# Substitutions in a nanobody against a bacterial cold shock protein

The target is a bacterial cold shock protein of the CspA family.

Target sequence: MAQTGAVKFFNYEKGYGFIEPDDGSPDIFVHVSALQAARIPELKDKQKVSFDTEPDRHGKGPKAINITTID

Starting nanobody, numbered sequentially along the chain: EVQLVESGGGVVQPGGSLRLSCAASGFTIDELDMYWYRQAAGIERELIARIGYNGRTKYVDSVKGRFTISRDNSENTMYLQMNSLRAEDTGLYYCAKDDIWSRSPNPGLIWGQGTLVTVSS

A model of the two together, with the target as the first chain:
Amino acid sequence: MAQTGAVKFFNYEKGYGFIEPDDGSPDIFVHVSALQAARIPELKDKQKVSFDTEPDRHGKGPKAINITTID
Amino acid sequence: EVQLVESGGGVVQPGGSLRLSCAASGFTIDELDMYWYRQAAGIERELIARIGYNGRTKYVDSVKGRFTISRDNSENTMYLQMNSLRAEDTGLYYCAKDDIWSRSPNPGLIWGQGTLVTVSS
Repeated sequence: MAQTGAVKFFNYEKGYGFIEPDDGSPDIFVHVSALQAARIPELKDKQKVSFDTEPDRHGKGPKAINITTID
Repeated sequence: EVQLVESGGGVVQPGGSLRLSCAASGFTIDELDMYWYRQAAGIERELIARIGYNGRTKYVDSVKGRFTISRDNSENTMYLQMNSLRAEDTGLYYCAKDDIWSRSPNPGLIWGQGTLVTVSS
């Protein structure tokens, strides 16, 4: 189920960031590979996004996939 | 739980070689930046090598051409191959990773316990 939120930060040099969901749930991890797959060249702080989540490989909190920017 | 466990340290003569290992658990080593640091007595820890999420490596000048950082994703283990060792390479060697769950753009580091390398004749 798609969720919405705002980018808390994204660090391209380290290849990760976090999204703060609109519903107040815990921050969602986003890896640079998800941005590359979505052809998003840049995420700035507070950028509104729509996204799905999937479990992380090691069972840590969910990560964002299928990211779309929203204006 | 994230854990980093170093091994492979020991006593070696100048000009010798050692391979250090950093066994990781609680995360996948190929997704994020990882680091090797070393600490000689009386000195702050020094970054000596980095391998990025994208596989790019960087080294401080004092170890370039002698040390090689690498990862083996099937073993979830990072390595530091140290060749042409010198007395000044003596110290405690740590692997480290970014503490991404601090949710900060400038995270701190999660450290292993260290493995001792002594280069002496």

Every structure and binding outcome here comes from computation, and none has been measured.

## Ile100Val

Ile100, in the binder's CDR3 loop, rests against the target's Tyr16 and Phe29. What happens when it is shortened to valine?

Result: Predicted affinity is about the same, so the starting design remains the running best. Val100 keeps the contact with Tyr16 and gives up Phe29, apparently at little cost.

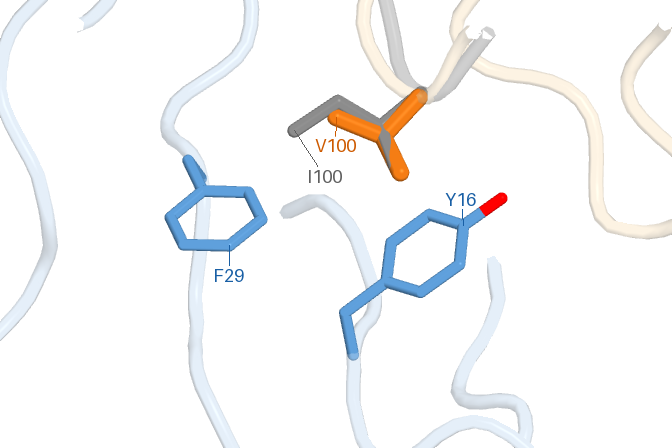
Ile100Val beside target Tyr16 and Phe29, with the old side chain gray, the new one orange and target residues blue. Here and below, any dashes link polar atoms that lie close in one sampled model; only those that persist from model to model count as bonds in the text.

## Arg103Lys + Ser104Val

In CDR3, Arg103 lies against the target's Phe18 and Asp27, while the backbone of Ser104 hydrogen-bonds to target Tyr16. How do lysine and valine compare?

Result: The candidate is predicted to bind more tightly and becomes the running best. Those contacts persist, and Lys103 adds a backbone hydrogen bond to target Lys8. Branched valine may also restrict the loop's flexibility, but neither substitution is tested alone.

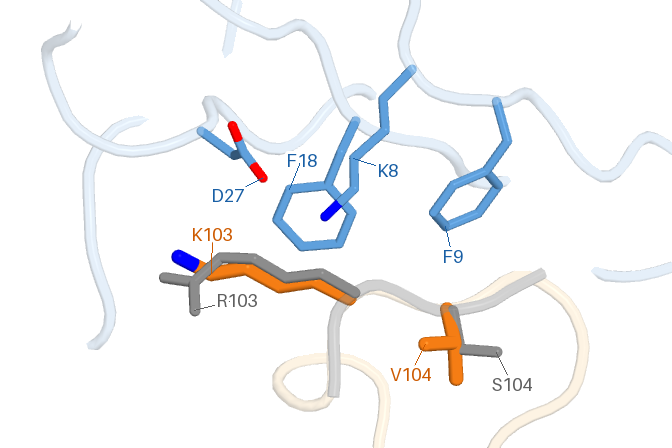
Arg103Lys + Ser104Val with target Lys8, Phe9, Phe18 and Asp27.

## Glu31Leu + Gly108Pro

Glu31 in CDR1 makes a backbone hydrogen bond to target His31, and Gly108 in CDR3 has no lasting target contact. What do leucine and proline do here?

Result: The modelled interface improves, and both substitutions carry forward. Leu31 retains the backbone bond and also settles against His31, while Pro108 stays clear of the target. Added nonpolar contact, a stiffer CDR3 or both could be responsible.

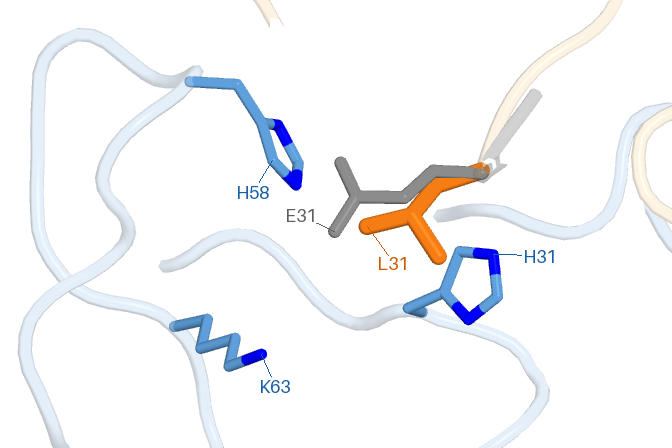
Glu31Leu with target His31, His58 and Lys63.

## Asn106Asp

Asn106 in CDR3 only grazes the target's Asn11 and Lys14. What is the effect of negatively charged aspartate?

Result: The predicted effect is neutral, and Asn106 stays. Asp106 forms no consistent target contact, so a nearby lysine does not guarantee a salt bridge.

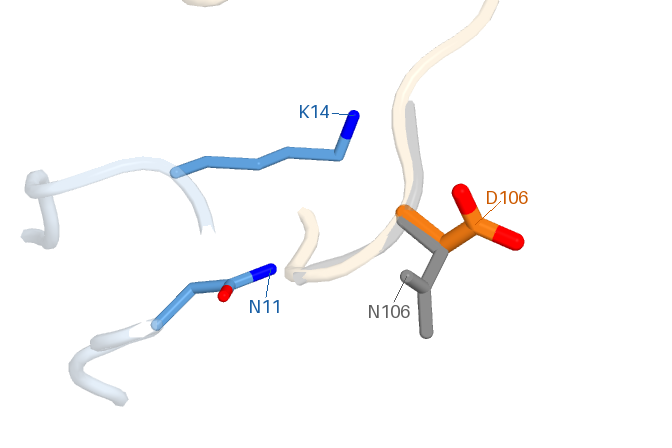
Asn106Asp with target Asn11 and Lys14.

## Thr28Ser + Pro107Tyr

Thr28 in CDR1 touches target His58, and Pro107 in CDR3 sits against target Lys14. How does the binder respond to a smaller serine and a larger tyrosine?

Result: It is expected to be a much weaker binder, and the pair is dropped. The candidate cannot be placed reliably on the target, so its contacts are unknown. Replacing proline may disturb the loop's shape, though serine could also contribute.

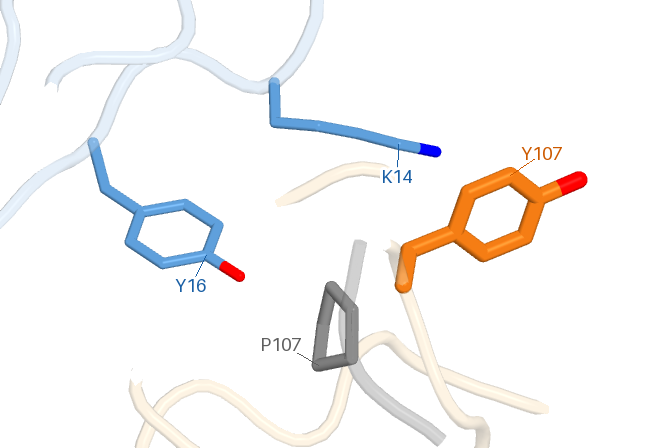
Pro107Tyr with target Lys14 and Tyr16.

## Asp33Asn

Asp33 in CDR1 makes only faint contact with the target's Glu13 and Lys14. What follows when it becomes an uncharged amide of similar shape?

Result: Predicted affinity increases, and Asn33 joins the running best. It hydrogen-bonds to the backbone of Glu13, and binder Pro107 now reaches target Tyr16. Asparagine supplies a donor that aspartate lacks, and losing a negative charge near Glu13 plausibly relieves repulsion.

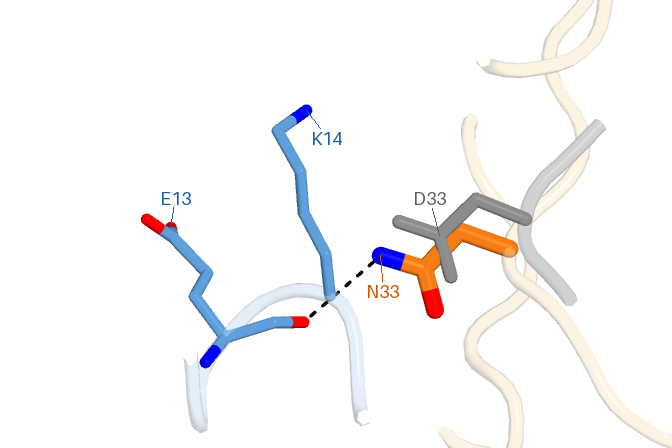
Asp33Asn with target Glu13 and Lys14.

## Tyr35Ala + Tyr53Asn

Tyr35 in CDR1 hydrogen-bonds to target Lys14. Tyr53 in CDR2 bonds to the backbone of target Tyr12 and nestles against the target's Lys14, Gly15 and Val32. What if both rings give way to small side chains?

Result: The candidate is predicted to bind far more weakly, so both tyrosines stay. No dependable binding arrangement emerges. Losing aromatic surface and hydroxyl groups around Lys14 is a likely cause, with each tyrosine's share unresolved.

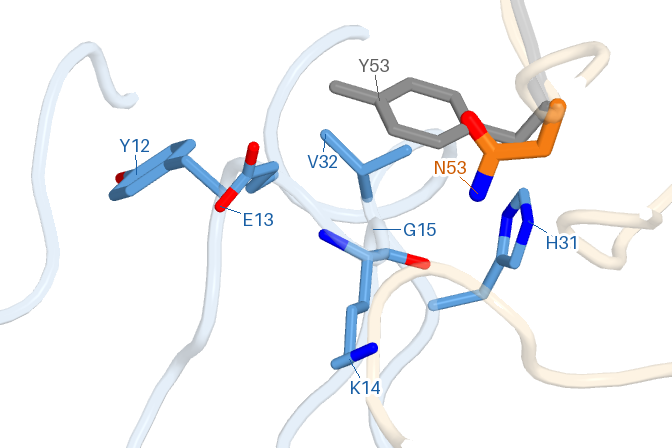
Tyr53Asn, laid onto the earlier design's pose, with target Tyr12, Lys14, Gly15 and Val32.

## Gly26Asn

Gly26 in CDR1 just brushes target His58. Does giving it a side chain matter?

Result: The modelled interface is essentially unchanged, and the running best keeps glycine. Asn26 makes the same marginal contact, consistent with a position on the rim.

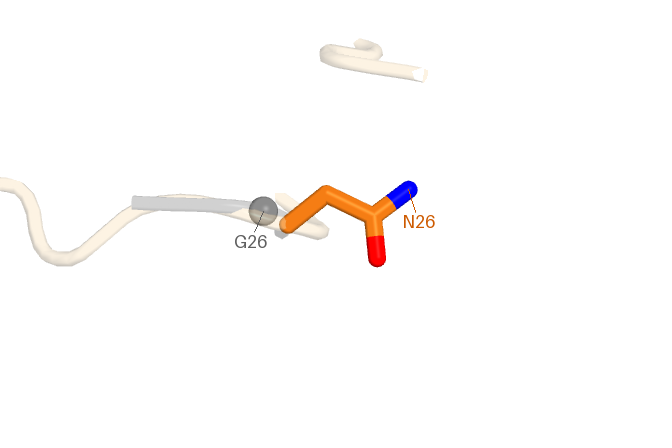
Gly26Asn, with no target residue close enough to be drawn.

## Asn33Gln + Val104Leu

Binder Asn33 hydrogen-bonds to the backbone of target Glu13, and binder Val104 bonds through its own backbone to target Tyr16. What happens when each gains a carbon?

Result: Predicted affinity holds about level, and neither substitution is kept. Leu104 preserves its backbone bond, but Gln33 only skims target Glu13 and Lys14, and binder Pro107 leaves Tyr16. This suggests that removing the charge at position 33 matters more than the hydrogen bond, unless leucine is offsetting a loss.

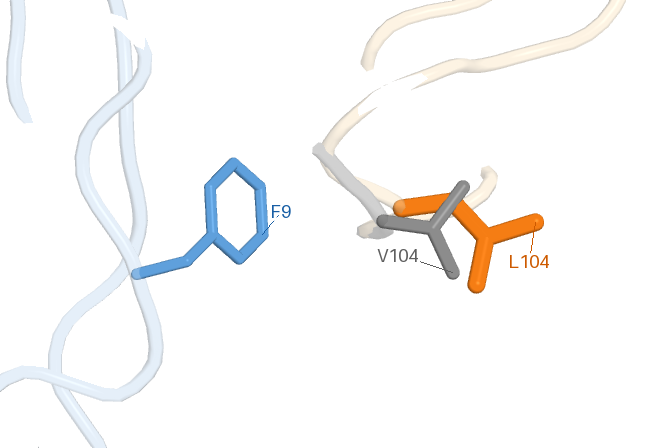
Val104Leu with target Phe9.

## Ile29Phe + Ile100Val

Ile29 in CDR1 has no persistent target contact, while binder Ile100 still meets target Tyr16 and Phe29. How does valine at 100 fare alongside phenylalanine at 29?

Result: The predicted effect is positive, making this the running best. Val100 touches target Tyr16, Phe18 and Phe29, while the binder's new Phe29 has no regular partner on the target. Binder Thr28 gains a hydrogen bond to target Asp56, and binder Val104 and Pro107 lose their links to Tyr16. Since Ile100Val alone is neutral in the starting design, phenylalanine may be adjusting how the loops sit, but the intervening substitutions could matter too.

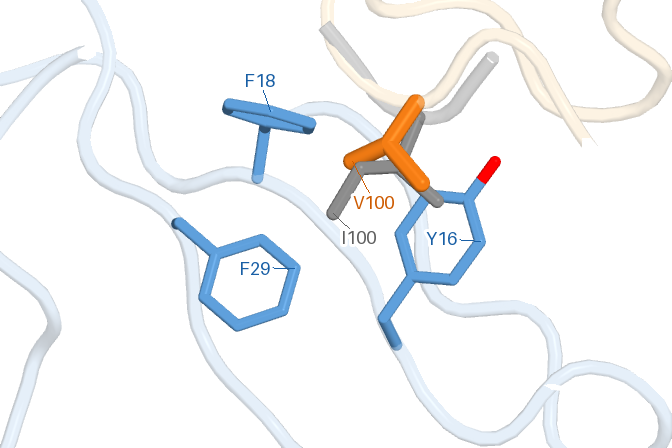
Ile100Val with target Tyr16, Phe18 and Phe29.

## Leu32Lys + Asn33Gly

In CDR1, Leu32 lightly touches target Tyr16, and Asn33 bonds to the backbone of target Glu13. What comes of lysine and glycine in their places?

Result: The modelled interface deteriorates sharply, and the running best stands. Lys32 merely grazes target Phe29, Gly33 loses contact, and binder Tyr53 no longer bonds to target Tyr12. A charge near aromatic rings and a more flexible backbone could each unsettle CDR1.

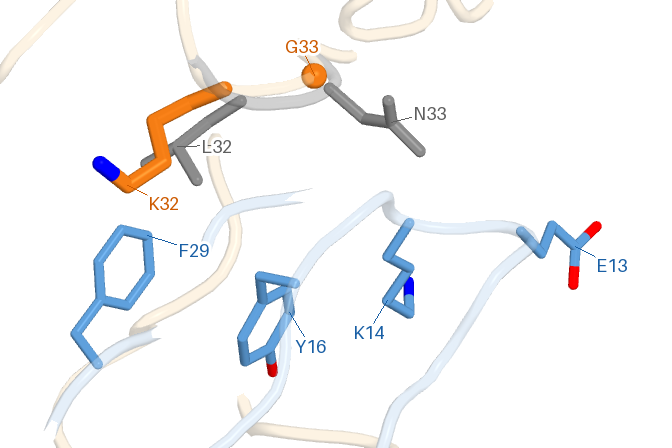
Leu32Lys + Asn33Gly with target Glu13, Lys14, Tyr16 and Phe29.

## Asn33Arg + Val100Gln

Binder Asn33 engages the backbone of target Glu13, and binder Val100 sits among target Tyr16, Phe18 and Phe29. How do arginine and glutamine perform?

Result: Predicted affinity decreases greatly, and neither is retained. Arg33 forms a salt bridge with Glu13 and touches target Lys14, but Gln100 keeps only Tyr16. Binder Tyr35, Trp101 and Lys103 lose their respective links to target Lys14, Gly61 and Asp27. A polar amide probably suits the aromatic patch poorly, and arginine may crowd its neighbours.

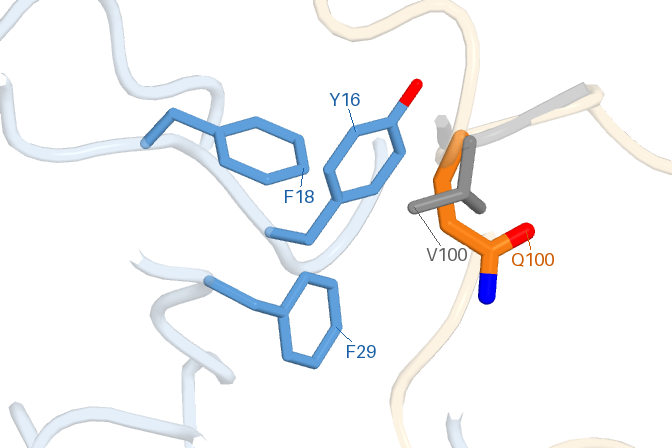
Val100Gln with target Tyr16, Phe18 and Phe29.

## Asn33Tyr + Tyr35Arg

The binder's Asn33 and Tyr35 hydrogen-bond to the target's Glu13 backbone and Lys14, respectively. What if they become tyrosine and arginine?

Result: A much weaker binder is expected, so the candidate is set aside. Tyr33 bonds to Glu13 and leans on Lys14, but Arg35 brings a positive charge close to that lysine. Binder Asp98 gains a bond to target Tyr16, while binder Tyr53, Pro105 and Pro107 lose links to target Tyr12, Asn11 and Lys14. Charge repulsion is a plausible cause, perhaps compounded by bulk at 33.

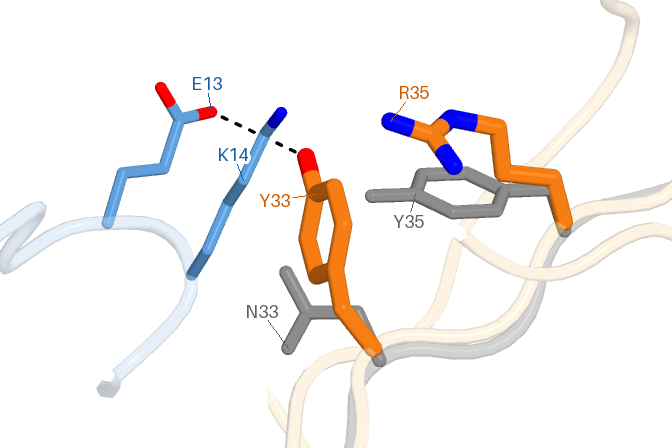
Asn33Tyr + Tyr35Arg with target Glu13 and Lys14.

## Tyr53Asp + Trp101Met

Binder Tyr53 contacts target Tyr12, Lys14, Gly15 and Val32. Trp101 in CDR3 spans target Phe18, Phe29 and the loop from Gly59 to Gly61. What do aspartate and methionine change?

Result: The candidate is predicted to bind more weakly and is not kept. Asp53 hydrogen-bonds to target His31, and Met101 scarcely reaches Phe18. The binder shifts: its Thr28 leaves target Asp56 for Lys60, its Asp30 forms a salt bridge with that lysine, and its Val104 bonds to target Tyr16 again. Binder Asn33 and Lys103 lose their links to target Glu13 and Asp27. The new contacts apparently cannot replace those of the broad aromatic rings.

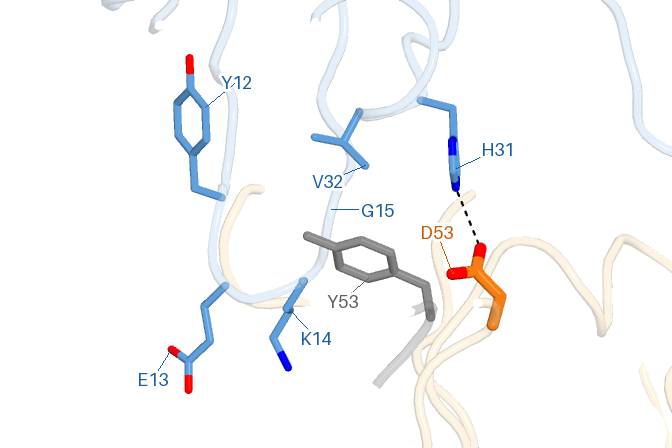
Tyr53Asp with target Tyr12, Lys14, Gly15, His31 and Val32.

## Lys103His + Pro107Trp

Binder Lys103 lies against target Phe18 and Asp27 and makes a backbone bond to target Lys8, while binder Pro107 touches target Lys14. How do aromatic replacements fare?

Result: The predicted effect is strongly negative, leaving the running best as it is. His103 keeps Phe18 and Asp27 but loses the Lys8 bond. Trp107 spreads over target Phe9, Asn11, Lys14 and Tyr16, hydrogen-bonding to the last, which binder Leu32 also presses against. The contacts alone do not explain so large a drop, though proline may be important for loop shape.

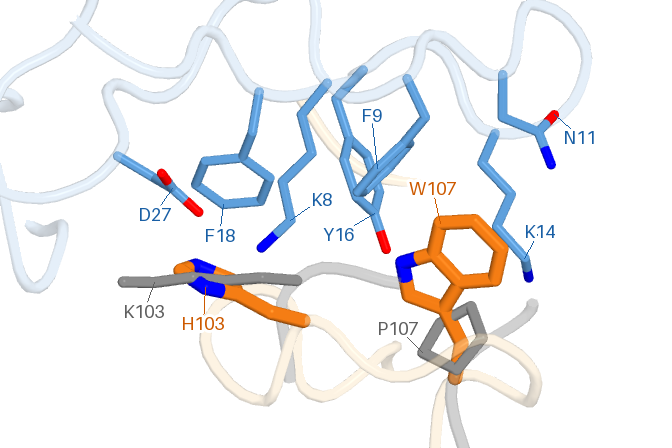
Lys103His + Pro107Trp with target Lys8, Phe9, Asn11, Lys14, Tyr16, Phe18 and Asp27.

## Tyr53Arg + Asn106Gln

Binder Tyr53 bonds to the target's Tyr12 backbone and covers its Lys14, Gly15 and Val32, while binder Asn106 skims target Asn11 and Lys14. What happens with arginine and glutamine?

Result: Predicted affinity decreases steeply, and both substitutions are discarded. Arg53 trades the tyrosine's contacts for target His31, while Gln106 stays peripheral. Binder Val104 and Pro107 regain target Tyr16, but binder Val100 loses target Phe18. Losing the tyrosine's fit is the likelier cause, although it is not isolated.

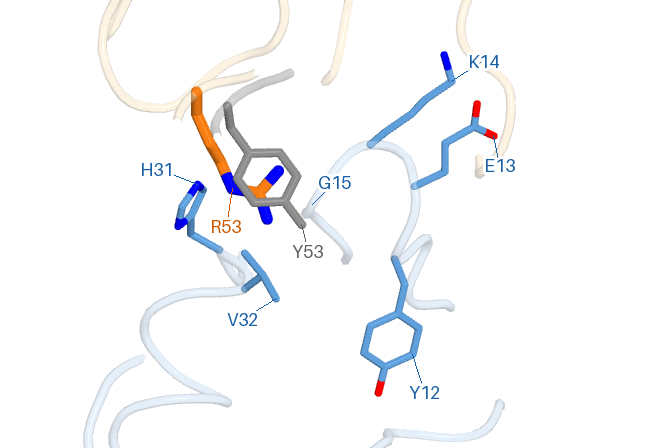
Tyr53Arg with target Tyr12, Lys14, Gly15, His31 and Val32.

## Which design comes out best?

The overall best carries Ile29Phe + Glu31Leu + Asp33Asn + Ile100Val + Arg103Lys + Ser104Val + Gly108Pro. It is predicted to bind far more tightly than the start, with moderate confidence in the modelled interface.

Final sequence: EVQLVESGGGVVQPGGSLRLSCAASGFTFDLLNMYWYRQAAGIERELIARIGYNGRTKYVDSVKGRFTISRDNSENTMYLQMNSLRAEDTGLYYCAKDDVWSKVPNPPLIWGQGTLVTVSS

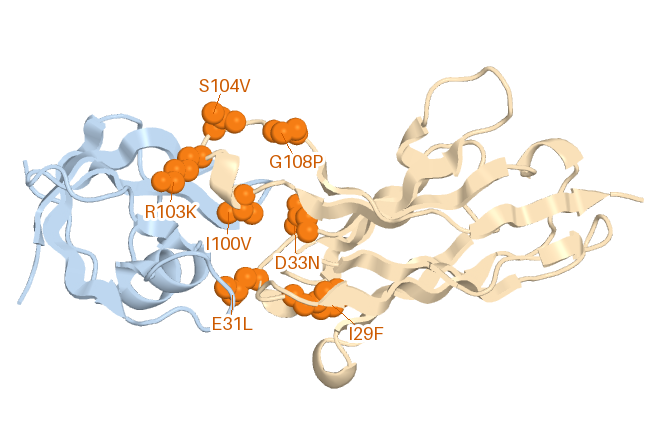
The whole final complex, with the target pale blue, the binder pale orange and side chains that differ from the start as orange spheres.

## What does this target want from a binder?

The predictions favor nonpolar cover for the target's aromatic patch of Phe9, Tyr16, Phe18 and Phe29. The binder supplies it with valine or isoleucine at 100, tryptophan at 101 and proline at 105, flanked by Lys103. Binder Leu31 adds contact with target His31.

Around the target's Tyr12 to Gly15 stretch, they favor binder tyrosines at 35 and 53, a neutral amide at 33 and proline at 107. Binder Asp98 and Arg50 pair with target Lys14 and Glu13, though neither is varied. The substitutions tried alone at rim positions 26 and 106 make little difference.

The predictions disfavor candidates that remove the interface aromatics, replace Pro107, put a polar side chain at 100, or add positive charge at 32, 33 or 35. These warnings all come from paired substitutions, so the blame on any single position remains an inference.